The starting design is an 83-residue helical minibinder set against a MarR family transcriptional regulator from Microbacteriaceae.

Target sequence: MTDHDLRGTLGDLVTAGHRLTRLAAHEVGGTSSPAVWRTLSVLVTWPGGMRLGALAERSRVSQPTTTKIVRSLVAQGWIAQVTDPSDARATLLEITSAGRSALGDWRDRLATALVPRFADLPADDVAVLARAVEIVMLRVDGEPAPAPAGD

Starting binder: SEEELFYFLADLADEAYEVRDDPKEFTYVLVEALREARRRFGSAEAAIEAVRKGFDVIKEEVRKAFLEHLGDAIDEFLREVAR

All structures and binding effects here come from computation, with nothing measured.

Binder helix 1 lies across the site. Its Phe6 rests on target Thr65, Lys68 and Ile69, Tyr7 meets target Val36 and Ser72, and Asp11 sits against target Ser33 to Ala35. Further along, binder Asp14, Glu15, Glu18 and Glu25 pair with target arginines. Binder Val57 and Lys59 meet the target loop spanning Ser59 to Ser62. Each candidate is compared with the parent sequence, the best design up to that point.

## Candidate 1: D11S/E36N

D11S/E36N probably leaves the binder holding the target about as tightly as before. Ser11 keeps the hydrogen bond to target Ser33, but loses the aspartate's packing on Ser33 and Pro34 and its bond to the Ala35 backbone. In helix 2, Glu36 only grazes target His26, and Asn36 has no lasting contact. Elsewhere, binder Asp14 gains packing on target Pro34, while binder Val19 and Tyr28 lose theirs. Neither mutation is kept.

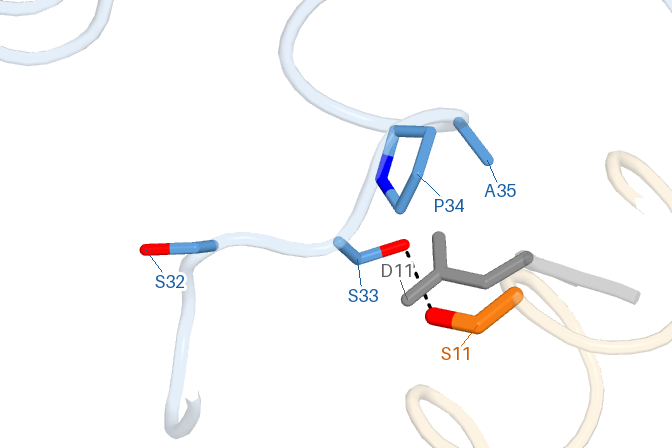
D11S beside target Ser32, Ser33, Pro34 and Ala35, with the old side chain gray, the new one orange and target residues blue. In every panel, a dashed line is a polar contact in that particular model; some don't hold up in repeat predictions, and the text doesn't count them.

## Candidate 2: E15Q

Applied to the parent sequence, E15Q is predicted to be binding-neutral. The helix 1 glutamine still packs on target Arg22 but cannot form the salt bridge, which suggests the charge pair adds little net benefit. Binder Glu18 gains packing on target Arg60, and binder Val19 and Tyr28 again lose contact. The parent stays.

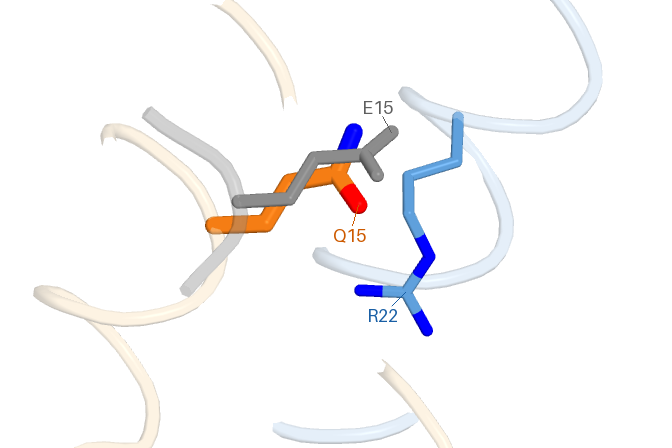
E15Q beside target Arg22.

## Candidate 3: A10K/K59F

The A10K/K59F variant is expected to associate far less readily than the parent, and it has no reliable pose. Ala10, in helix 1, lightly touches target Ala35, Val61, Thr65 and Ile69, so a lysine may be too long there. Lys59, in a binder loop, hydrogen-bonds to the backbone of target Ala56, Glu57 and Ser59, which a phenylalanine side chain cannot do. Either mutation could be responsible, and both are dropped.

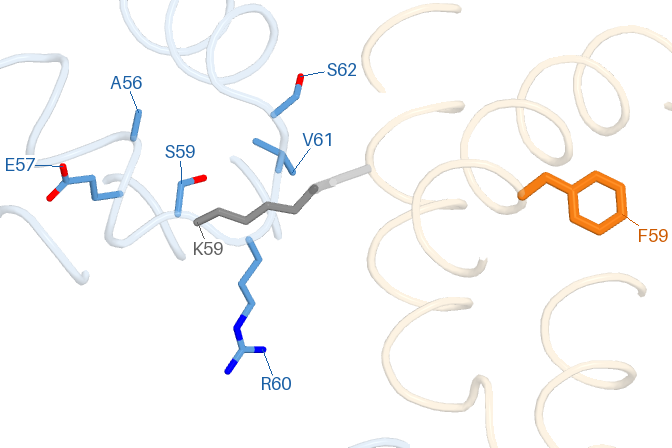
K59F laid onto the parent's pose, with target Ala56, Glu57 and Ser59 to Ser62.

## Candidate 4: K59L

The binder with K59L is a much weaker predicted hit than the parent, again with no dependable placement. Leucine could in principle replace the lysine's packing on target Arg60 and Val61, but it offers nothing to the backbone carbonyls where the target helix ends. The charged, hydrogen-bonding tip therefore seems important, and Lys59 stays.

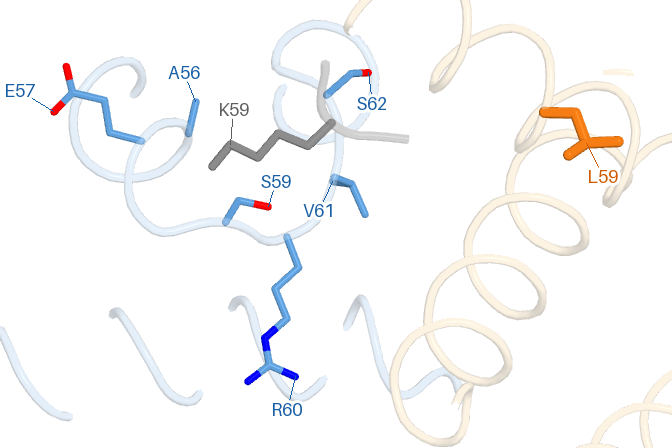
K59L laid onto the parent's pose, with target Ala56, Glu57 and Ser59 to Ser62.

## Candidate 5: E18P

The computed verdict on E18P is improved binding. Glu18, in the loop after helix 1, packs on and hydrogen-bonds to target His18 and forms a salt bridge with target Arg60. Proline gives up both polar interactions and packs on both residues. Its ring may stiffen the loop while providing a compact surface that suits them better than a flexible acid. E18P enters the parent sequence.

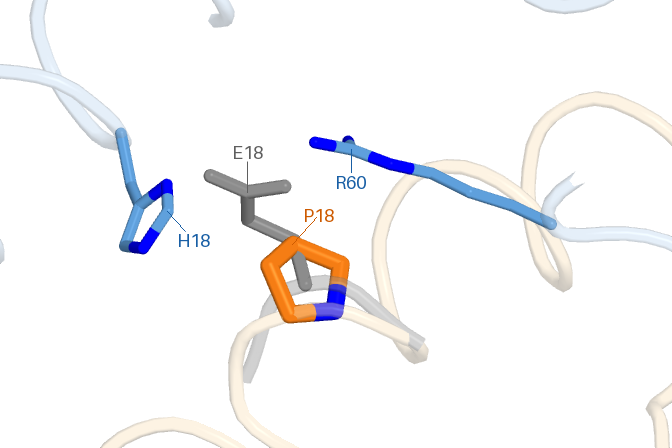
E18P with target His18 and Arg60.

## Candidate 6: D56E

D56E most likely leaves binding just as tight. Asp56, in helix 3, only brushes target Ser62, and the longer glutamate does the same. The acid appears too peripheral for its length to matter, and the parent keeps Asp56.

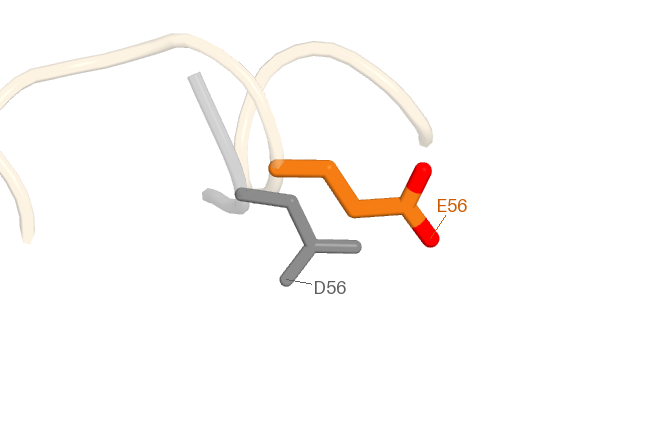
D56E, with no target residue near enough to be drawn.

## Candidate 7: D11Y

In the parent background, D11Y is predicted to disfavor binding strongly, and no trustworthy pose emerges. Asp11 fits against target Ser33 and Pro34, with hydrogen bonds to Ser33 and the Ala35 backbone. Since the smaller serine was tolerated alongside E36N, the likely problem is an aromatic ring too bulky for this polar spot at the start of a target helix. The mutation is discarded.

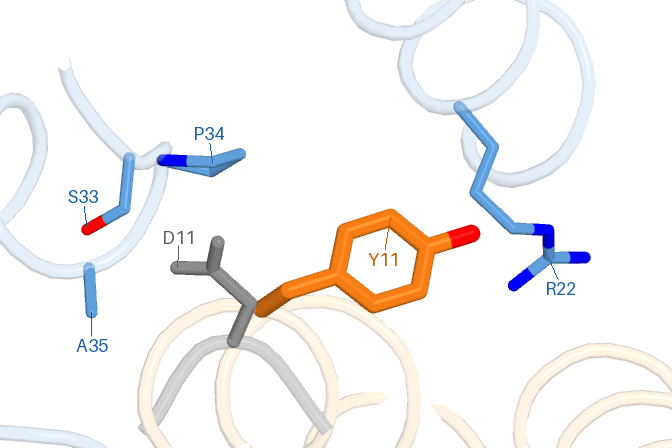
D11Y laid onto the parent's pose, with target Arg22, Ser33, Pro34 and Ala35.

## Candidate 8: K59T

The K59T variant is modelled as associating much less readily than the parent, and its position on the target is uncertain. Threonine can donate a hydrogen bond, but it is uncharged and probably too short to reach the target carbonyls that lysine engages. Polarity alone seems insufficient, so Lys59 remains.

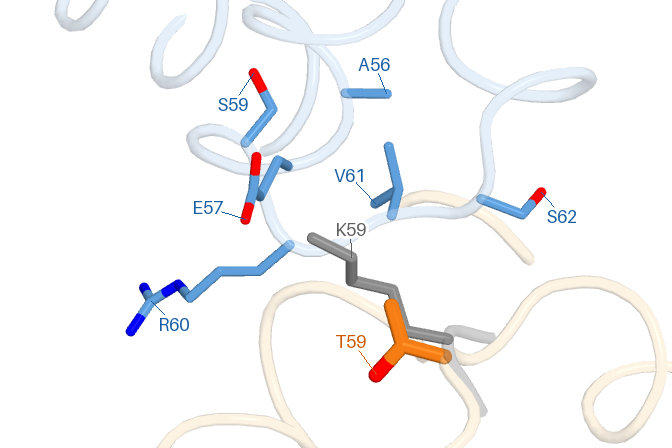
K59T with target Ala56, Glu57 and Ser59 to Ser62.

## Candidate 9: D11P

With D11P, the binder is a far weaker computed hit and lacks a credible pose. Proline has no polar side chain to bond with target Ser33, a contact that both aspartate and serine make. Unlike loop position 18, this site also lies within helix 1, which proline may distort. The parent is unchanged.

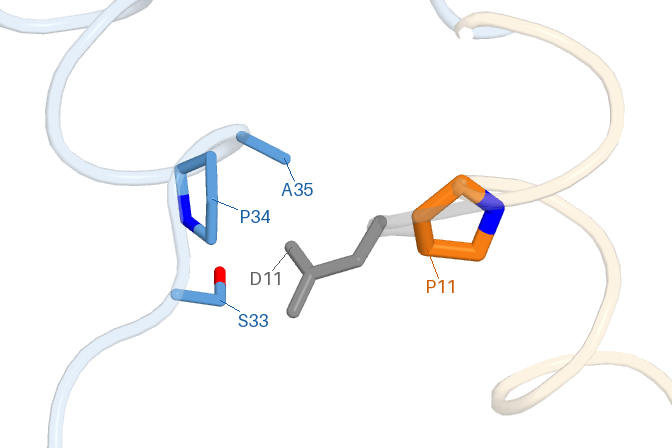
D11P laid onto the parent's pose, with target Ser33, Pro34 and Ala35.

## Candidate 10: E15W/Y17D

The predicted verdict on E15W/Y17D is sharply reduced binding, with no well-defined complex. In this parent, Glu15 packs on target Arg22, now without a salt bridge, and Tyr17 packs on target Arg60. Tryptophan may crowd the first arginine, while aspartate removes a broad ring from the second. Their effects cannot be separated, and neither is kept.

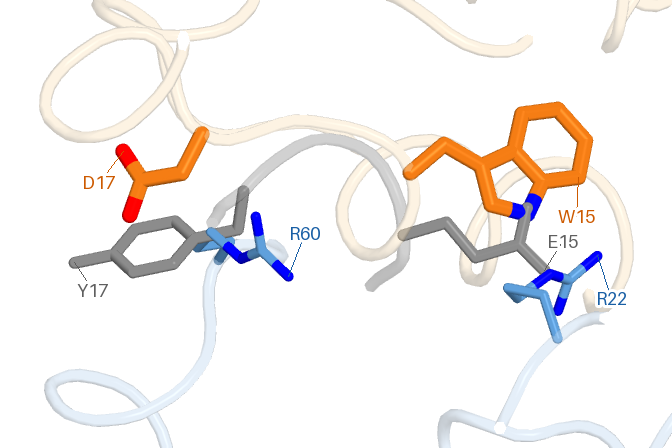
E15W/Y17D with target Arg22 and Arg60.

## Candidate 11: Y28L/V57F

Y28L/V57F probably makes the binder grip the target more tightly. In helix 2, Tyr28 packs on target Arg22, whereas Leu28 only skims Arg19 and Arg22. In helix 3, Phe57 retains the valine's backbone-to-backbone hydrogen bond with target Ser62 and its packing on Thr65, and the backbone of binder Asp56 gains a bond to Ser62. The larger ring may seat this end better, or leucine may ease the fit near the arginines, but this candidate cannot distinguish the two. Both are carried forward.

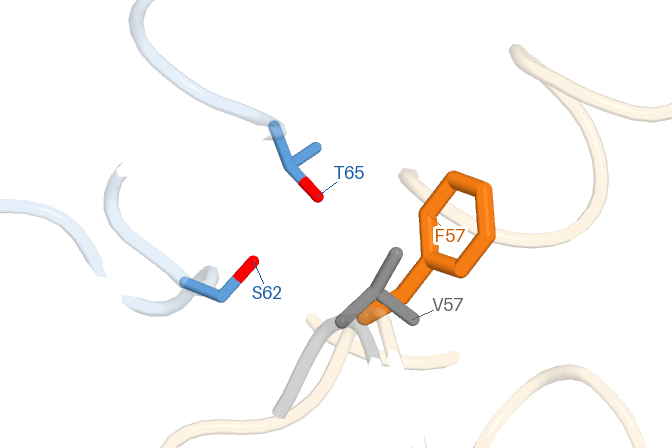
V57F with target Ser62 and Thr65.

## Candidate 12: E15Q

Applied to the current parent, E15Q is computed to favor binding strongly. Gln15 packs on target Arg22 just as Glu15 does, and binder Glu32 gains a salt bridge with that arginine. Removing one negative charge may free Arg22 to pair with helix 2.

The same mutation was neutral in the starting design, where it cost a salt bridge and where Pro18, Leu28 and Phe57 were absent. Its value evidently depends on the surrounding sequence. E15Q joins the parent.

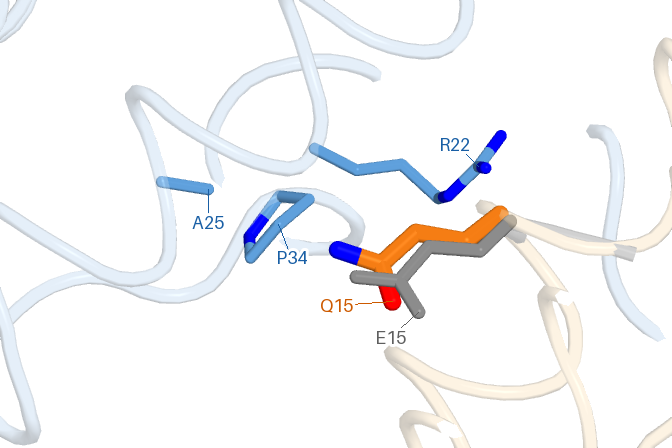
E15Q with target Arg22, Ala25 and Pro34.

## Candidate 13: D14E

The D14E variant is expected to associate about as readily as the parent. Asp14, in helix 1, packs on target Pro34, Ala35, Arg38 and Arg60 and forms a salt bridge with Arg38. Glutamate preserves all of this and adds a bridge to Arg60, yet brings no clear gain, perhaps because the longer chain is more costly to hold in place. Asp14 is retained.

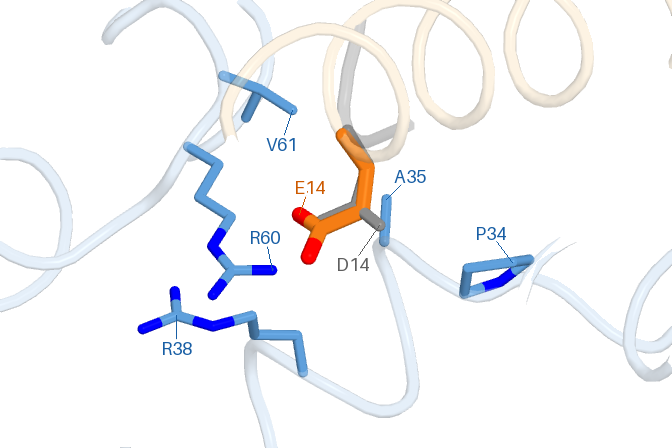
D14E with target Pro34, Ala35, Arg38, Arg60 and Val61.

## Candidate 14: Y17L

The binder carrying Y17L is a weaker predicted hit than the parent. Both side chains pack on target Arg60, so the contacts alone do not explain the drop. A flat aromatic ring may suit the arginine's planar, charged group better than a branched aliphatic chain does. Tyr17 stays.

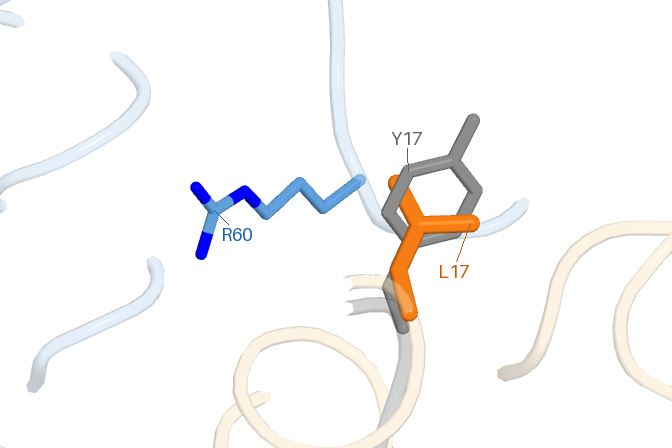
Y17L beside target Arg60.

## Candidate 15: K59R

For K59R, the modelled verdict is essentially unchanged binding. Arginine keeps the hydrogen bonds to the backbone of target Ala56 and Ser59 and the packing on Arg60 and Val61, losing only the bond to Glu57. Set beside leucine and threonine, this suggests that the site needs a long, positively charged hydrogen-bond donor. The parent keeps its lysine.

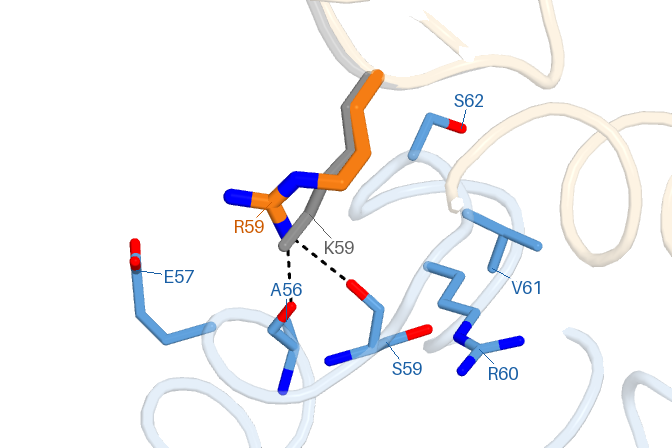
K59R with target Ala56, Glu57 and Ser59 to Ser62.

## Candidate 16: Y7D

Y7D is likely to leave the binder attached far less tightly. Tyr7, in helix 1, packs on target Val36 and hydrogen-bonds to Ser72, while the short aspartate does neither and merely grazes target Ser33. Binder Asp11 also loses its bonds to target Ser33 and Ala35, so the tyrosine may help position this whole stretch of helix. The mutation is dropped.

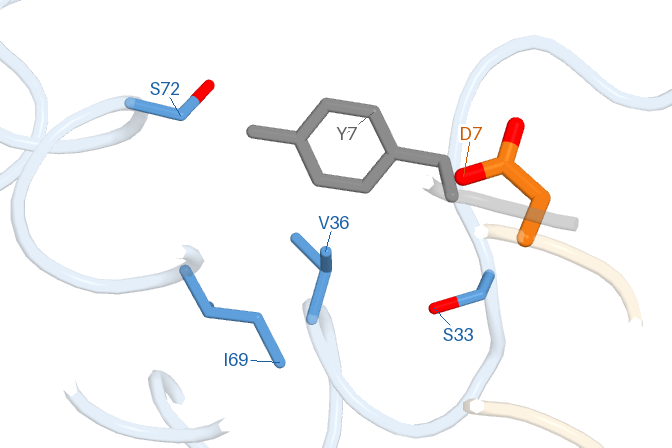
Y7D with target Ser33, Val36, Ile69 and Ser72.

## Candidate 17: L28Y

Introduced into the parent, L28Y is predicted to disfavor binding heavily. Leu28 now packs on target Arg19, whereas the restored tyrosine makes no persistent target contact. Binder Glu25 loses its packing on target Thr15, and binder Glu32 loses its bridge to target Arg22. A like-charge contact between binder Lys24 and target Arg19 also disappears, evidently without making up the loss.

The larger ring may keep helix 2 from settling against the target. This reversion isolates the value of Leu28 in the present background, while the contribution of Phe57 remains unresolved. Leu28 stays.

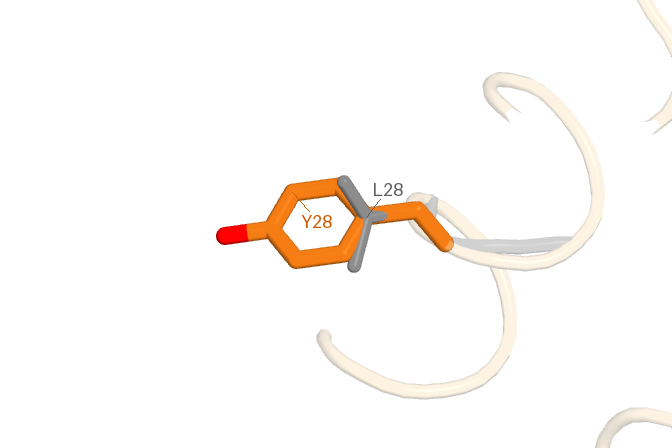
L28Y with the parent binder laid onto the variant's pose and no target residue near enough to be drawn.

## The resulting design

The best design is candidate 12, which carries E15Q/E18P/Y28L/V57F. It is predicted to bind far better than the starting design, with a confidently modelled interface.

Final binder: SEEELFYFLADLADQAYPVRDDPKEFTLVLVEALREARRRFGSAEAAIEAVRKGFDFIKEEVRKAFLEHLGDAIDEFLREVAR

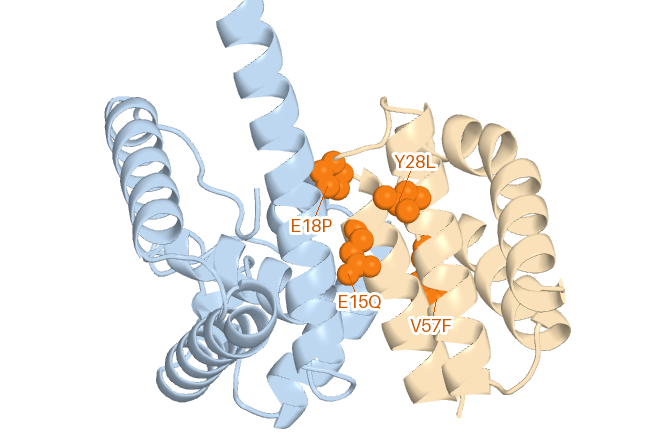
The whole final complex, with the target pale blue, the binder pale orange and side chains that differ from the start as orange spheres.

## What the target wants

The predictions favor a long, positive side chain at binder position 59, lysine or arginine, reaching the target backbone around Ala56 to Ser59. On helix 1, they favor tyrosine at 7 against target Val36 and Ser72, a small polar residue at 11 beside Ser33, and an aromatic ring at 17 against Arg60. Either acid serves at 14, next to target Arg38. Binder Phe6 and Phe57 pack on target Thr65, though neither is tested alone.

Around the target's His18, Arg19 and Arg22, fit appears to matter more than added negative charge. The favored combination is proline at binder position 18, neutral glutamine at 15 and leucine at 28, with binder Glu25 and Glu32 supplying the salt bridges. The predictions argue against short or nonpolar residues at 59, bulk or proline at 11, replacing the ring at 7 with a short acid or at 17 with leucine, and restoring tyrosine at 28.